# Varying an antibody against an antitoxin-family protein

The target was the antitoxin Xre/MbcA/ParS-like toxin-binding domain-containing protein from Actinomycetes.

Target sequence: MAKQDNVSFMRLVDDVTETVIPQSDFALAVGASERTVQNWSSGQTKPRGDAVRRVLDLVYLVKELREVYTDEGIHIWLQSRNRNLNGRRPLDLLGAGQIDEVLDEVQRVVGGM

Starting antibody Fv, with heavy (H:) and light (L:) chains each numbered sequentially: VH: QVQLQESGPGLVKPSETLSLTCTVSGFPVSKDYWHWVRQAPGKGLEWLGVILFGEITFYNTPFTSRLTISVDTSKNQFSLKLSSVTAADTAVYYCARETGYFFGHWGQGTLVTVSS VL: EIVLTQSPDFQSVTPKEKVTITCRASQSVRNKLHWYQQKPDQSPKLLIKHASQLASGIPSRFSGSGSGTDFTLTINSLEAEDAATYYCQQTDVLSRTFGQGTKLEIK

Predicted starting complex, target first:
Amino acid sequence: MAKQDNVSFMRLVDDVTETVIPQSDFALAVGASERTVQNWSSGQTKPRGDAVRRVLDLVYLVKELREVYTDEGIHIWLQSRNRNLNGRRPLDLLGAGQIDEVLDEVQRVVGGM
Amino acid sequence: QVQLQESGPGLVKPSETLSLTCTVSGFPVSKDYWHWVRQAPGKGLEWLGVILFGEITFYNTPFTSRLTISVDTSKNQFSLKLSSVTAADTAVYYCARETGYFFGHWGQGTLVTVSS
Amino acid sequence: EIVLTQSPDFQSVTPKEKVTITCRASQSVRNKLHWYQQKPDQSPKLLIKHASQLASGIPSRFSGSGSGTDFTLTINSLEAEDAATYYCQQTDVLSRTFGQGTKLEIK
């Protein structure tokens, strides 16, 4: 009846991985294997525990960046060293579990523009 | 700028379906997260569910069998249907827009009374 | 399934005094904790976002602090217009839950 949790997360994952970042980078950012991301993208499984939070944070981060960048621009931004992040790449910070620093920088970029 | 307004019948009979519409202006309902929240008289806020990207829904656990949230992108509206209502569903119903992890825009709220 | 517990449920306070309201989460919500003010017959109004960031147009006598599980809303030098019910809300998970509310009245 009505909503399936697996289908809902499939749509969230697909929105990002089809146009912004490849599944391998998505997996790094959320701390999952690429096979796990493929299973989410196909609707076979859904994120659980901390992975739910990380997936939702990444989806939100992408939506905020779309206010100021193209999807290609977001991909480049995530992989580029950022002076405001002490020369670190946002993607590496995401993979290290440091998403709050990245979210703060995104909010500064979107809010400052 | 962004404005939300709830509309629908103020009186619903027990066992019937409560149906409300939120009309959104100033931002496309096909983007962002759009929530329904209710508040029984003299009680606190209770989150009901969300629709995002105009099609993906999540419902609060007690409501998963009775609640449907949908969108009409051509009218820039999103809607709530709550089936099999009882007096416990009497409340002020709010629609809200989420951006930045918080609800920054709220409708004015509409009272729905469930009574014979 | 995150439960937010506010304290106190009710408080009667004198103008110009400092008011402290707490919100405790059943598990960490990082900084995804927000505070709303609701006056009778009105919609909730955002006061504090992300635990400590003052929302646009909110007087500086309001402040928020905390992270993880323990959060505080502070009103320095209470004014009569601050009589309202205050709610915390977490958005760390998709079930965007609210605390039970704290009602402030003016003596």

All structures were computer models, and every effect on binding was predicted from them rather than measured.

## Trial 1

H:Ile56, which lay in CDR-H2 against the target's Ser8, Arg11 and Leu12, was changed to Trp. The replacement was predicted to be harmful. The model could not place the variant reliably, so its contacts were unknown, though the indole may have been too bulky for this spot.

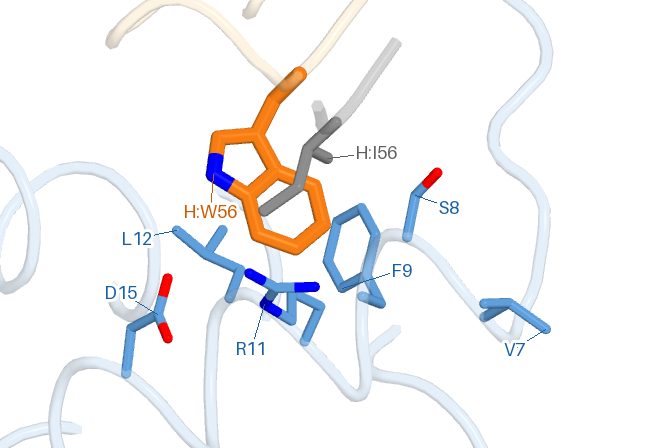
H:Ile56 to Trp near target Ser8, Arg11 and Leu12, with the old side chain gray, the new one orange and target residues blue. These views use one predicted model apiece and draw its polar contacts as dashes; the text counts only contacts that most of the models share.

## Trial 2

L:Arg30 to Trp altered a CDR-L1 residue that formed salt bridges with target Asp57 and Asp100 while resting against the like-charged Arg53. By the model, the variant was far less likely to bind. No trustworthy pose emerged, but losing a positive charge beside two carboxylates was a plausible cause.

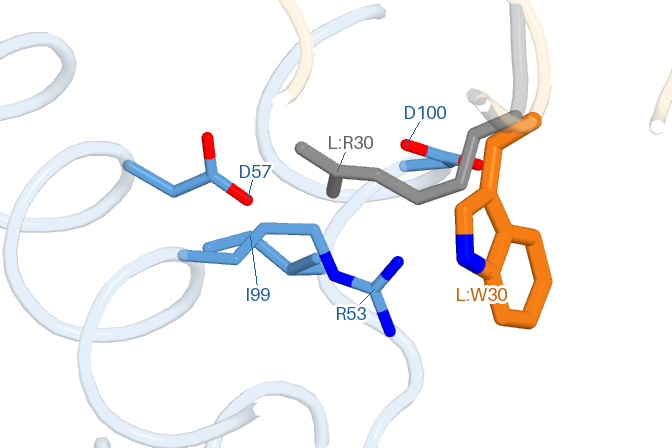
L:Arg30 to Trp, laid onto the earlier pose, near target Arg53, Asp57 and Asp100.

## Trial 3

H:Gly100 in CDR-H3, whose only contact was a backbone hydrogen bond to target Tyr60, was changed to Phe. This was computed to be highly favorable, and the variant became the working design.

The backbone now bonded to both Tyr60 and Glu64, and the ring lay against target Glu64, Val106, Gln107 and Val110. Covering this partly nonpolar surface probably explained the gain, which came even though L:Arg30 lost its bridge to Asp100.

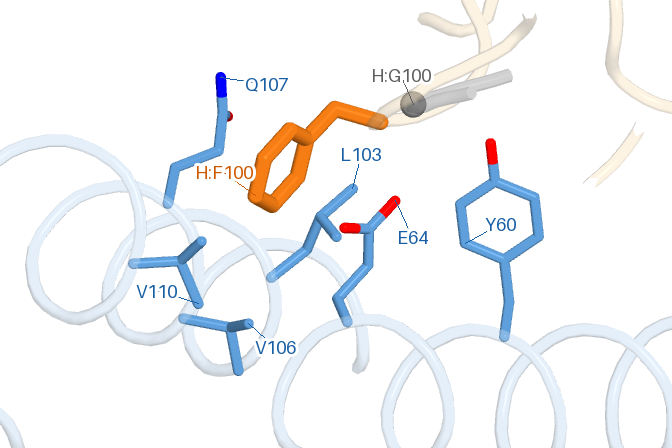
H:Gly100 to Phe among target Tyr60, Glu64, Val106, Gln107 and Val110.

## Trial 4

Three CDR-H3 replacements came together: H:Thr99 to Gly, H:Phe100 to Leu and H:Tyr101 to Lys. The threonine had grazed target Tyr60 and Glu64, the phenylalanine had covered the Val106 patch, and the tyrosine had hydrogen-bonded to Asp57 while touching Tyr60 and Leu103. The set was predicted to be damaging.

In a shifted pose, H:Gly99 bonded to Tyr60 through its backbone and H:Lys101 paired with Asp57, but H:Leu100 reached only Tyr60 and Gln107. Reduced nonpolar contact may have mattered, although no single replacement could be blamed.

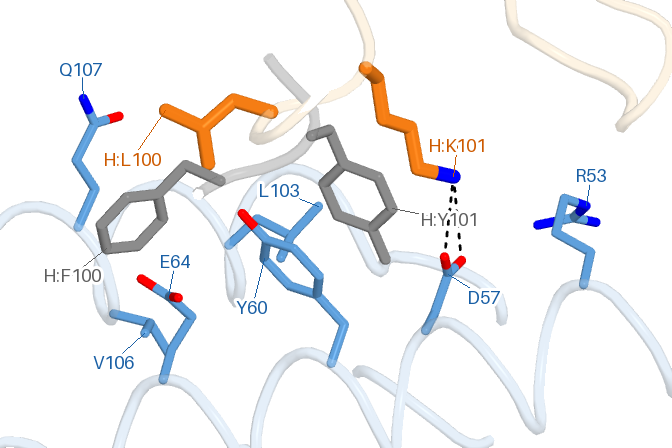
H:Phe100 to Leu and H:Tyr101 to Lys near target Asp57, Tyr60 and Gln107.

## Trial 5

H:Ile56, then in contact with target Ser8 and Leu12, was changed to Leu. The replacement was predicted to be harmless but brought no clear gain, so it was not kept. The pose moved, and leucine touched Phe9 as well as both earlier partners. The two isomers probably served this nonpolar surface about equally.

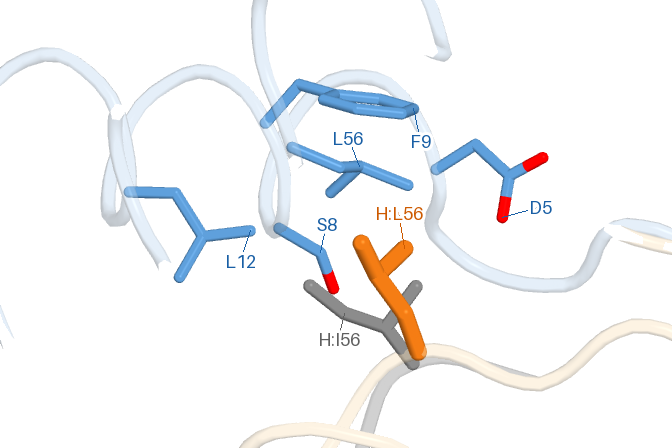
H:Ile56 to Leu near target Ser8, Phe9 and Leu12, with the old binder laid onto the new pose.

## Trial 6

This trial combined H:Phe102 to His in CDR-H3 with L:Asn31 to Ser and L:Lys32 to Ser in CDR-L1. The first two residues had only brushed target Gln107 and Asp100, respectively, whereas the lysine had a salt bridge to Asp100. The combination was computed to be strongly unfavorable.

The antibody shifted, H:His102 and L:Ser31 found no lasting partners, and L:Ser32 hydrogen-bonded to target Arg53. The missing salt bridge was a likely contributor, though it was not tested alone.

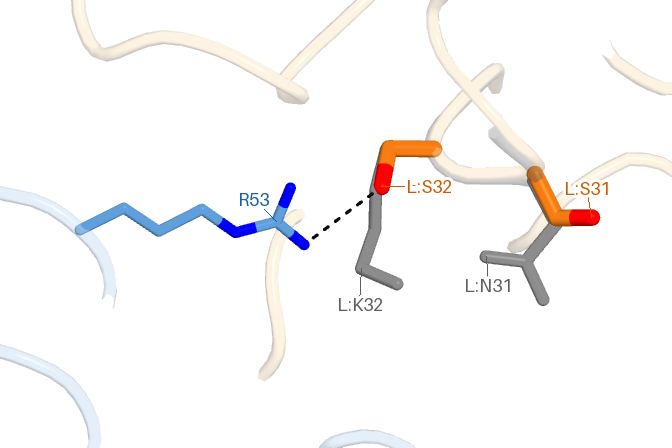
L:Lys32 to Ser and L:Asn31 to Ser near target Arg53, with the old binder laid onto the new pose.

## Trial 7

H:Phe100 to Leu and H:Tyr101 to Lys were joined by L:Leu94 to Tyr in CDR-L3. The two aromatic residues had engaged the target around Asp57, Tyr60 and Val106, and L:Leu94 had rested on target Leu56. By the model, this variant was much less likely to bind.

The pose changed, with H:Leu100 again on Tyr60 and Gln107 and H:Lys101 paired with Asp57. L:Tyr94 only skimmed target Val52, Arg53 and Leu56. Poorer packing by both loops may have added up.

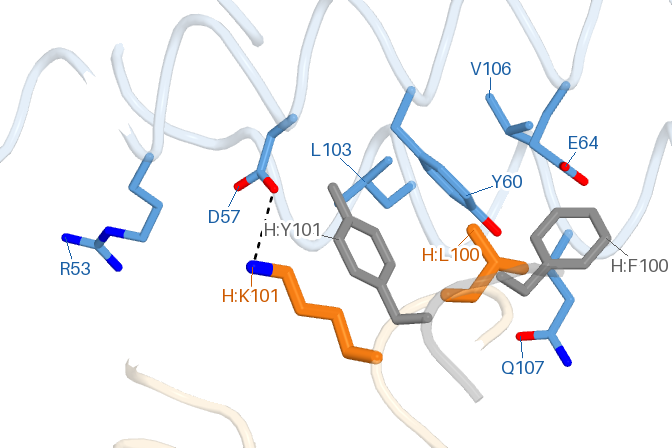
H:Phe100 to Leu and H:Tyr101 to Lys beside target Asp57, Tyr60 and Val106.

## Trial 8

H:Thr99, in marginal contact with target Tyr60 and Glu64, was changed to Ser. The replacement was predicted to be harmful. Serine gained a hydrogen bond to Tyr60, and as the pose shifted, H:Lys31 paired with target Glu67 while H:Asp32 parted from Lys63. These contacts did not readily explain the decline.

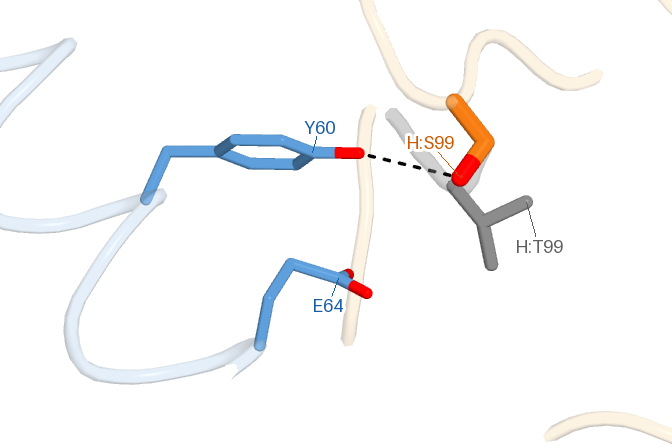
H:Thr99 to Ser beside target Tyr60 and Glu64.

## Trial 9

H:Ile56 to Leu, H:Thr99 to Lys and L:Arg30 to Lys were made together. The isoleucine had touched target Ser8 and Leu12, the threonine had grazed Tyr60 and Glu64, and the arginine had bridged to Asp57 while lying against Arg53. The set was predicted to be advantageous and was carried into the working design.

In a shifted pose, H:Leu56 added target Phe9, H:Lys99 formed a salt bridge with Glu64, and L:Lys30 paired with Asp100, still near Arg53. Since H:Leu56 alone had been neutral, the lysines plausibly helped, but their shares could not be separated.

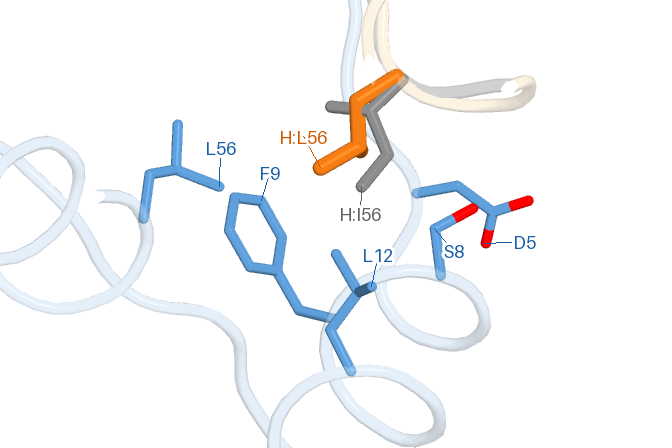
H:Ile56 to Leu beside target Ser8, Phe9 and Leu12, with the old binder superposed on the new pose.

## Trial 10

H:Leu56 to Ala shortened the side chain that lay on target Ser8, Phe9 and Leu12. This was predicted to be severely damaging. Alanine scarcely reached Leu12, and neighboring H:Glu55 lost its hydrogen bond to Ser8. Taken with the tryptophan result, this suggested that the site needed a nonpolar side chain of medium size.

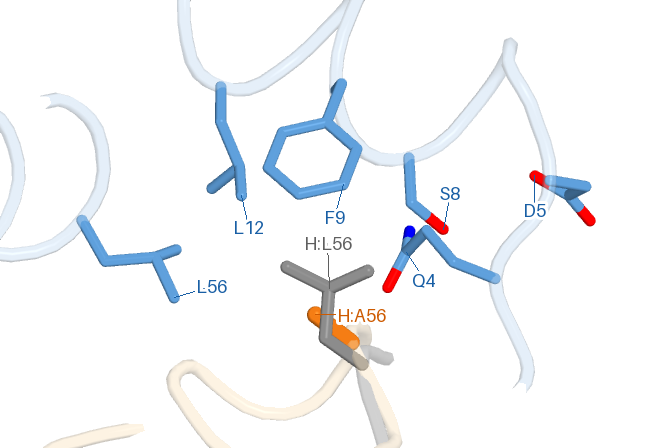
H:Leu56 to Ala near target Ser8, Phe9 and Leu12.

## Trial 11

H:Tyr33 in CDR-H1, which lightly touched target Leu56 and Tyr60, was changed to Trp. The replacement was predicted to be tolerated, with no real benefit, and tyrosine stayed. Tryptophan made the same faint contacts, so its larger ring apparently found little more to cover.

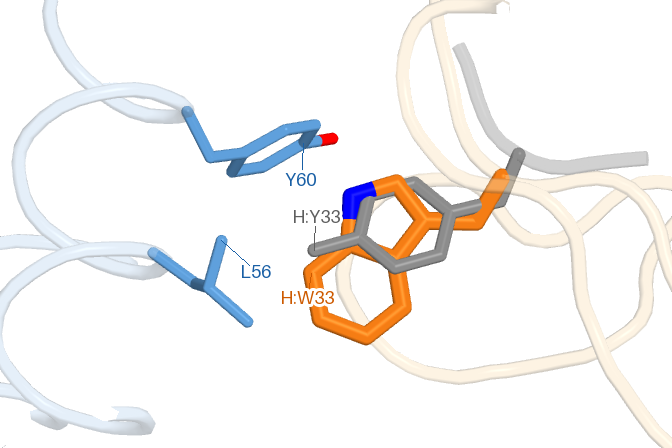
H:Tyr33 to Trp near target Leu56 and Tyr60.

## Trial 12

The replacements were H:Phe100 to Gly, H:Tyr101 to Asn and, in CDR-L3, L:Asp92 to Ala. The phenylalanine had lain against target Glu64 and Gln107, the tyrosine had engaged Asp57 and Leu103, and the aspartate had bridged to Arg53 while close to Asp100. The result was computed to be unfavorable.

H:Gly100 and L:Ala92 made only backbone hydrogen bonds, to Tyr60 and Arg53 respectively, and H:Asn101 hardly reached Gln107. Removing two rings and a salt bridge probably accounted jointly for the loss.

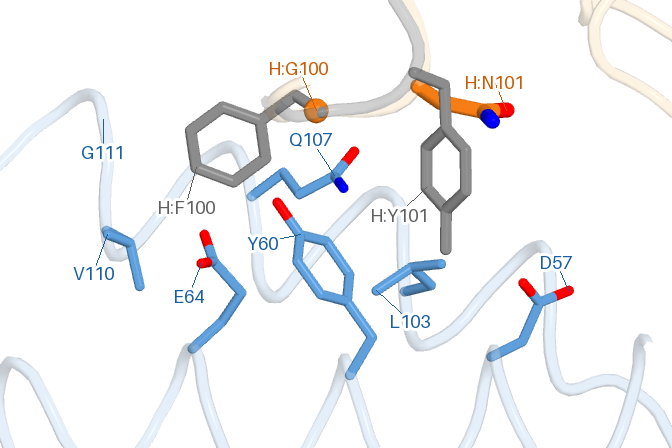
H:Phe100 to Gly and H:Tyr101 to Asn near target Asp57, Tyr60, Leu103 and Gln107.

## Trial 13

CDR-H2 received H:Leu52 to Met, H:Leu56 to Tyr and H:Tyr59 to Lys. On the target, the first had touched Leu56, the second Ser8, Phe9 and Leu12, and the third Lys3. The trio was predicted to be very harmful.

H:Met52 kept its partner and H:Tyr56 added target Asp5 and Leu56, but H:Lys59 had no stable contact. The pose moved, and H:Glu55 came away from Ser8. The bulky tyrosine may have displaced the loop, though the other replacements could also have been responsible.

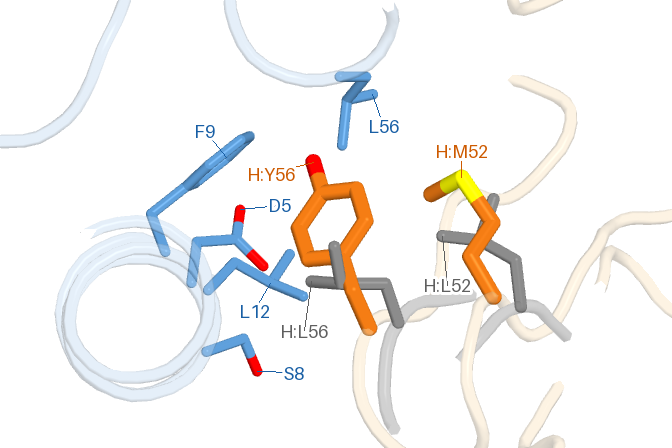
H:Leu56 to Tyr and H:Leu52 to Met near target Ser8, Phe9, Leu12 and Leu56.

## Trial 14

H:Tyr101, which hydrogen-bonded to target Asp57 and leaned on Leu103, was changed to Lys. By the model, the variant was more likely to bind, and it became the working design.

Lysine bridged both Asp57 and Asp100 while keeping contact with Leu103, and L:Asn31 gained a hydrogen bond to target Asp104. A long aliphatic chain with a charged tip seemed to suit this mixed site. In trials 4 and 7 the same lysine had reached only Asp57, and its companion replacements or the earlier background may have hidden its value.

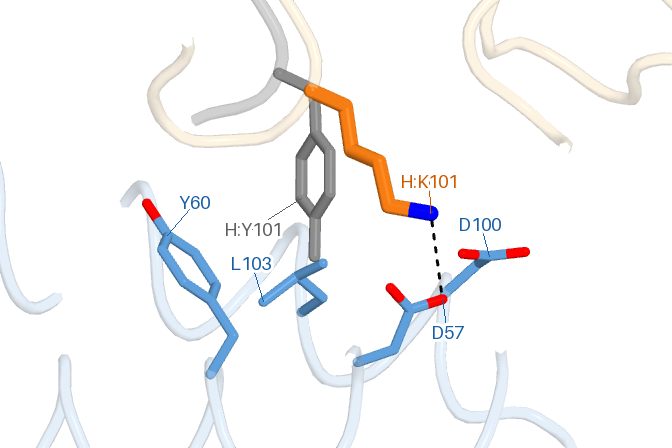
H:Tyr101 to Lys among target Asp57, Tyr60, Asp100 and Leu103.

## Trial 15

H:Phe100 to His exchanged the ring that sat among target Tyr60, Glu64, Leu103, Val106 and Gln107. The replacement was computed to be unfavorable. Histidine kept the backbone bond to Tyr60 and added a hydrogen bond to Glu64, but packed only against Gln107. One polar bond apparently did not repay the lost nonpolar contact.

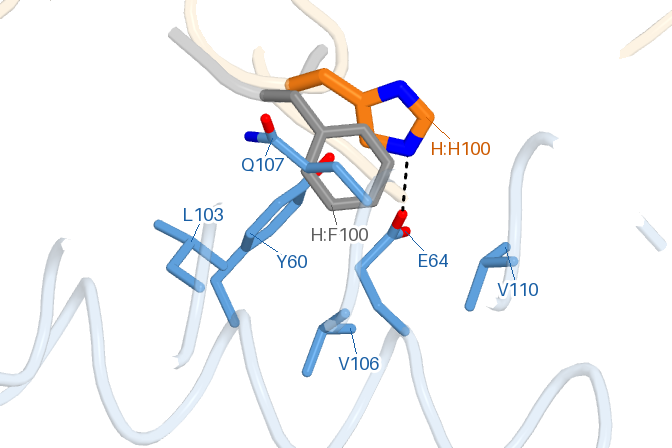
H:Phe100 to His among target Tyr60, Glu64, Leu103, Val106 and Gln107.

## Trial 16

This trial joined H:Phe53 to Leu in CDR-H2, L:Lys30 to Arg, and L:Val93 to Ser in CDR-L3. The phenylalanine had spanned target Leu12, Val59, Tyr60 and Lys63, the lysine had paired with Asp100, and the valine had brushed Arg53. The combination was predicted to be damaging.

H:Leu53 held only Leu12 and Lys63, L:Arg30 kept the Asp100 bridge and bonded to the backbone of target Gly97, and L:Ser93 had no consistent partner. Light-chain bonds to Asp104 and Gln107 also disappeared. Either these losses or the reduced packing could have been the cause.

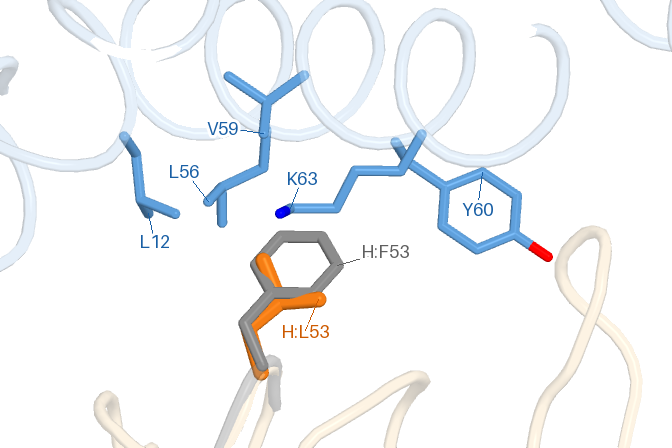
H:Phe53 to Leu near target Leu12, Val59, Tyr60 and Lys63.

## Trial 17

H:Lys101, which bridged target Asp57 and Asp100 and lay along Leu103, was changed to Thr. By the model, the variant was less likely to bind. Threonine retained just a glancing contact with Leu103, presumably because it had neither the length nor the charge to engage the aspartates.

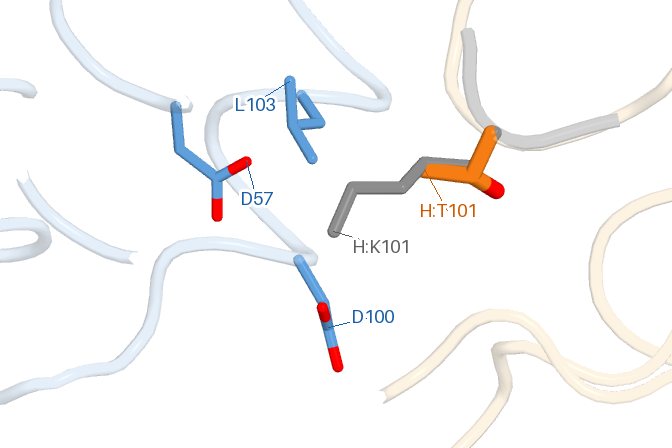
H:Lys101 to Thr near target Asp57, Asp100 and Leu103.

## Trial 18

H:Thr57, a CDR-H2 residue with no persistent target contact, was changed to Val. The replacement was predicted to be harmless and was not adopted. Valine made no lasting contact either, which probably explained why exchanging a hydroxyl for a methyl mattered so little.

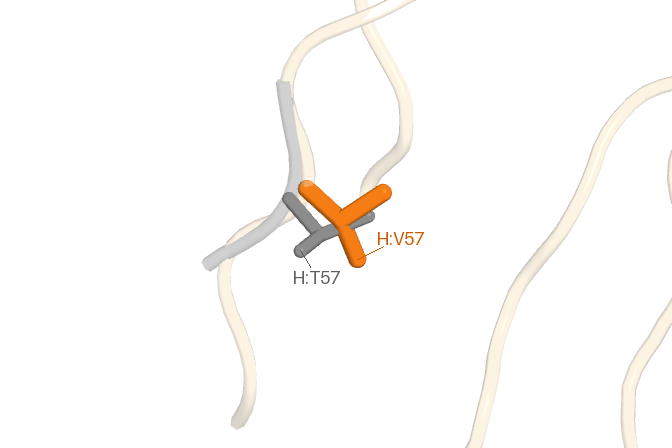
H:Thr57 to Val, with no target residue close enough to be drawn.

## The final design

The best design came from trial 14 and differed from the start by H:Ile56 to Leu, H:Thr99 to Lys, H:Gly100 to Phe, H:Tyr101 to Lys and L:Arg30 to Lys. Its interface was modelled with confidence, and it was predicted to be far more likely to bind than the starting antibody.

Final sequence: VH: QVQLQESGPGLVKPSETLSLTCTVSGFPVSKDYWHWVRQAPGKGLEWLGVILFGELTFYNTPFTSRLTISVDTSKNQFSLKLSSVTAADTAVYYCAREKFKFFGHWGQGTLVTVSS VL: EIVLTQSPDFQSVTPKEKVTITCRASQSVKNKLHWYQQKPDQSPKLLIKHASQLASGIPSRFSGSGSGTDFTLTINSLEAEDAATYYCQQTDVLSRTFGQGTKLEIK

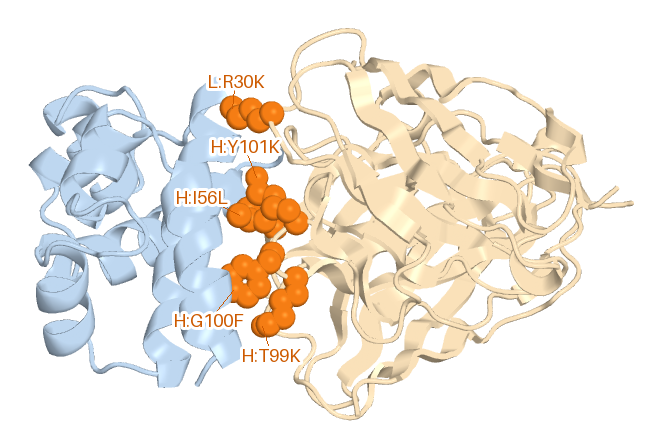
The whole final complex, with the target pale blue, the antibody pale orange and the side chains that differ from the start as orange spheres.

## What the predictions favored

The predictions favored nonpolar packing at two sites. At H:100, phenylalanine covered the target surface around Tyr60, Leu103, Val106 and Gln107, and outperformed both glycine and histidine. At H:56, leucine or isoleucine suited the target helix bearing Ser8, Phe9 and Leu12. Nearby H:Phe53 also made broad contact, though it was never varied alone.

They also favored long, positive side chains facing the target's acidic residues. The clearest case was H:Lys101 between Asp57 and Asp100. Support for H:Lys99 opposite Glu64, and for L:Lys32 near Asp100 and Asp104, came only from combined replacements. L:30 carried arginine or lysine in every working design.

The choices to avoid were alanine or tryptophan at H:56, glycine or histidine at H:100, serine at H:99, a short neutral residue at H:101 and tryptophan at L:30. A new hydrogen bond did not by itself signal better predicted binding, and conservative replacements at H:33 and H:57 made little difference.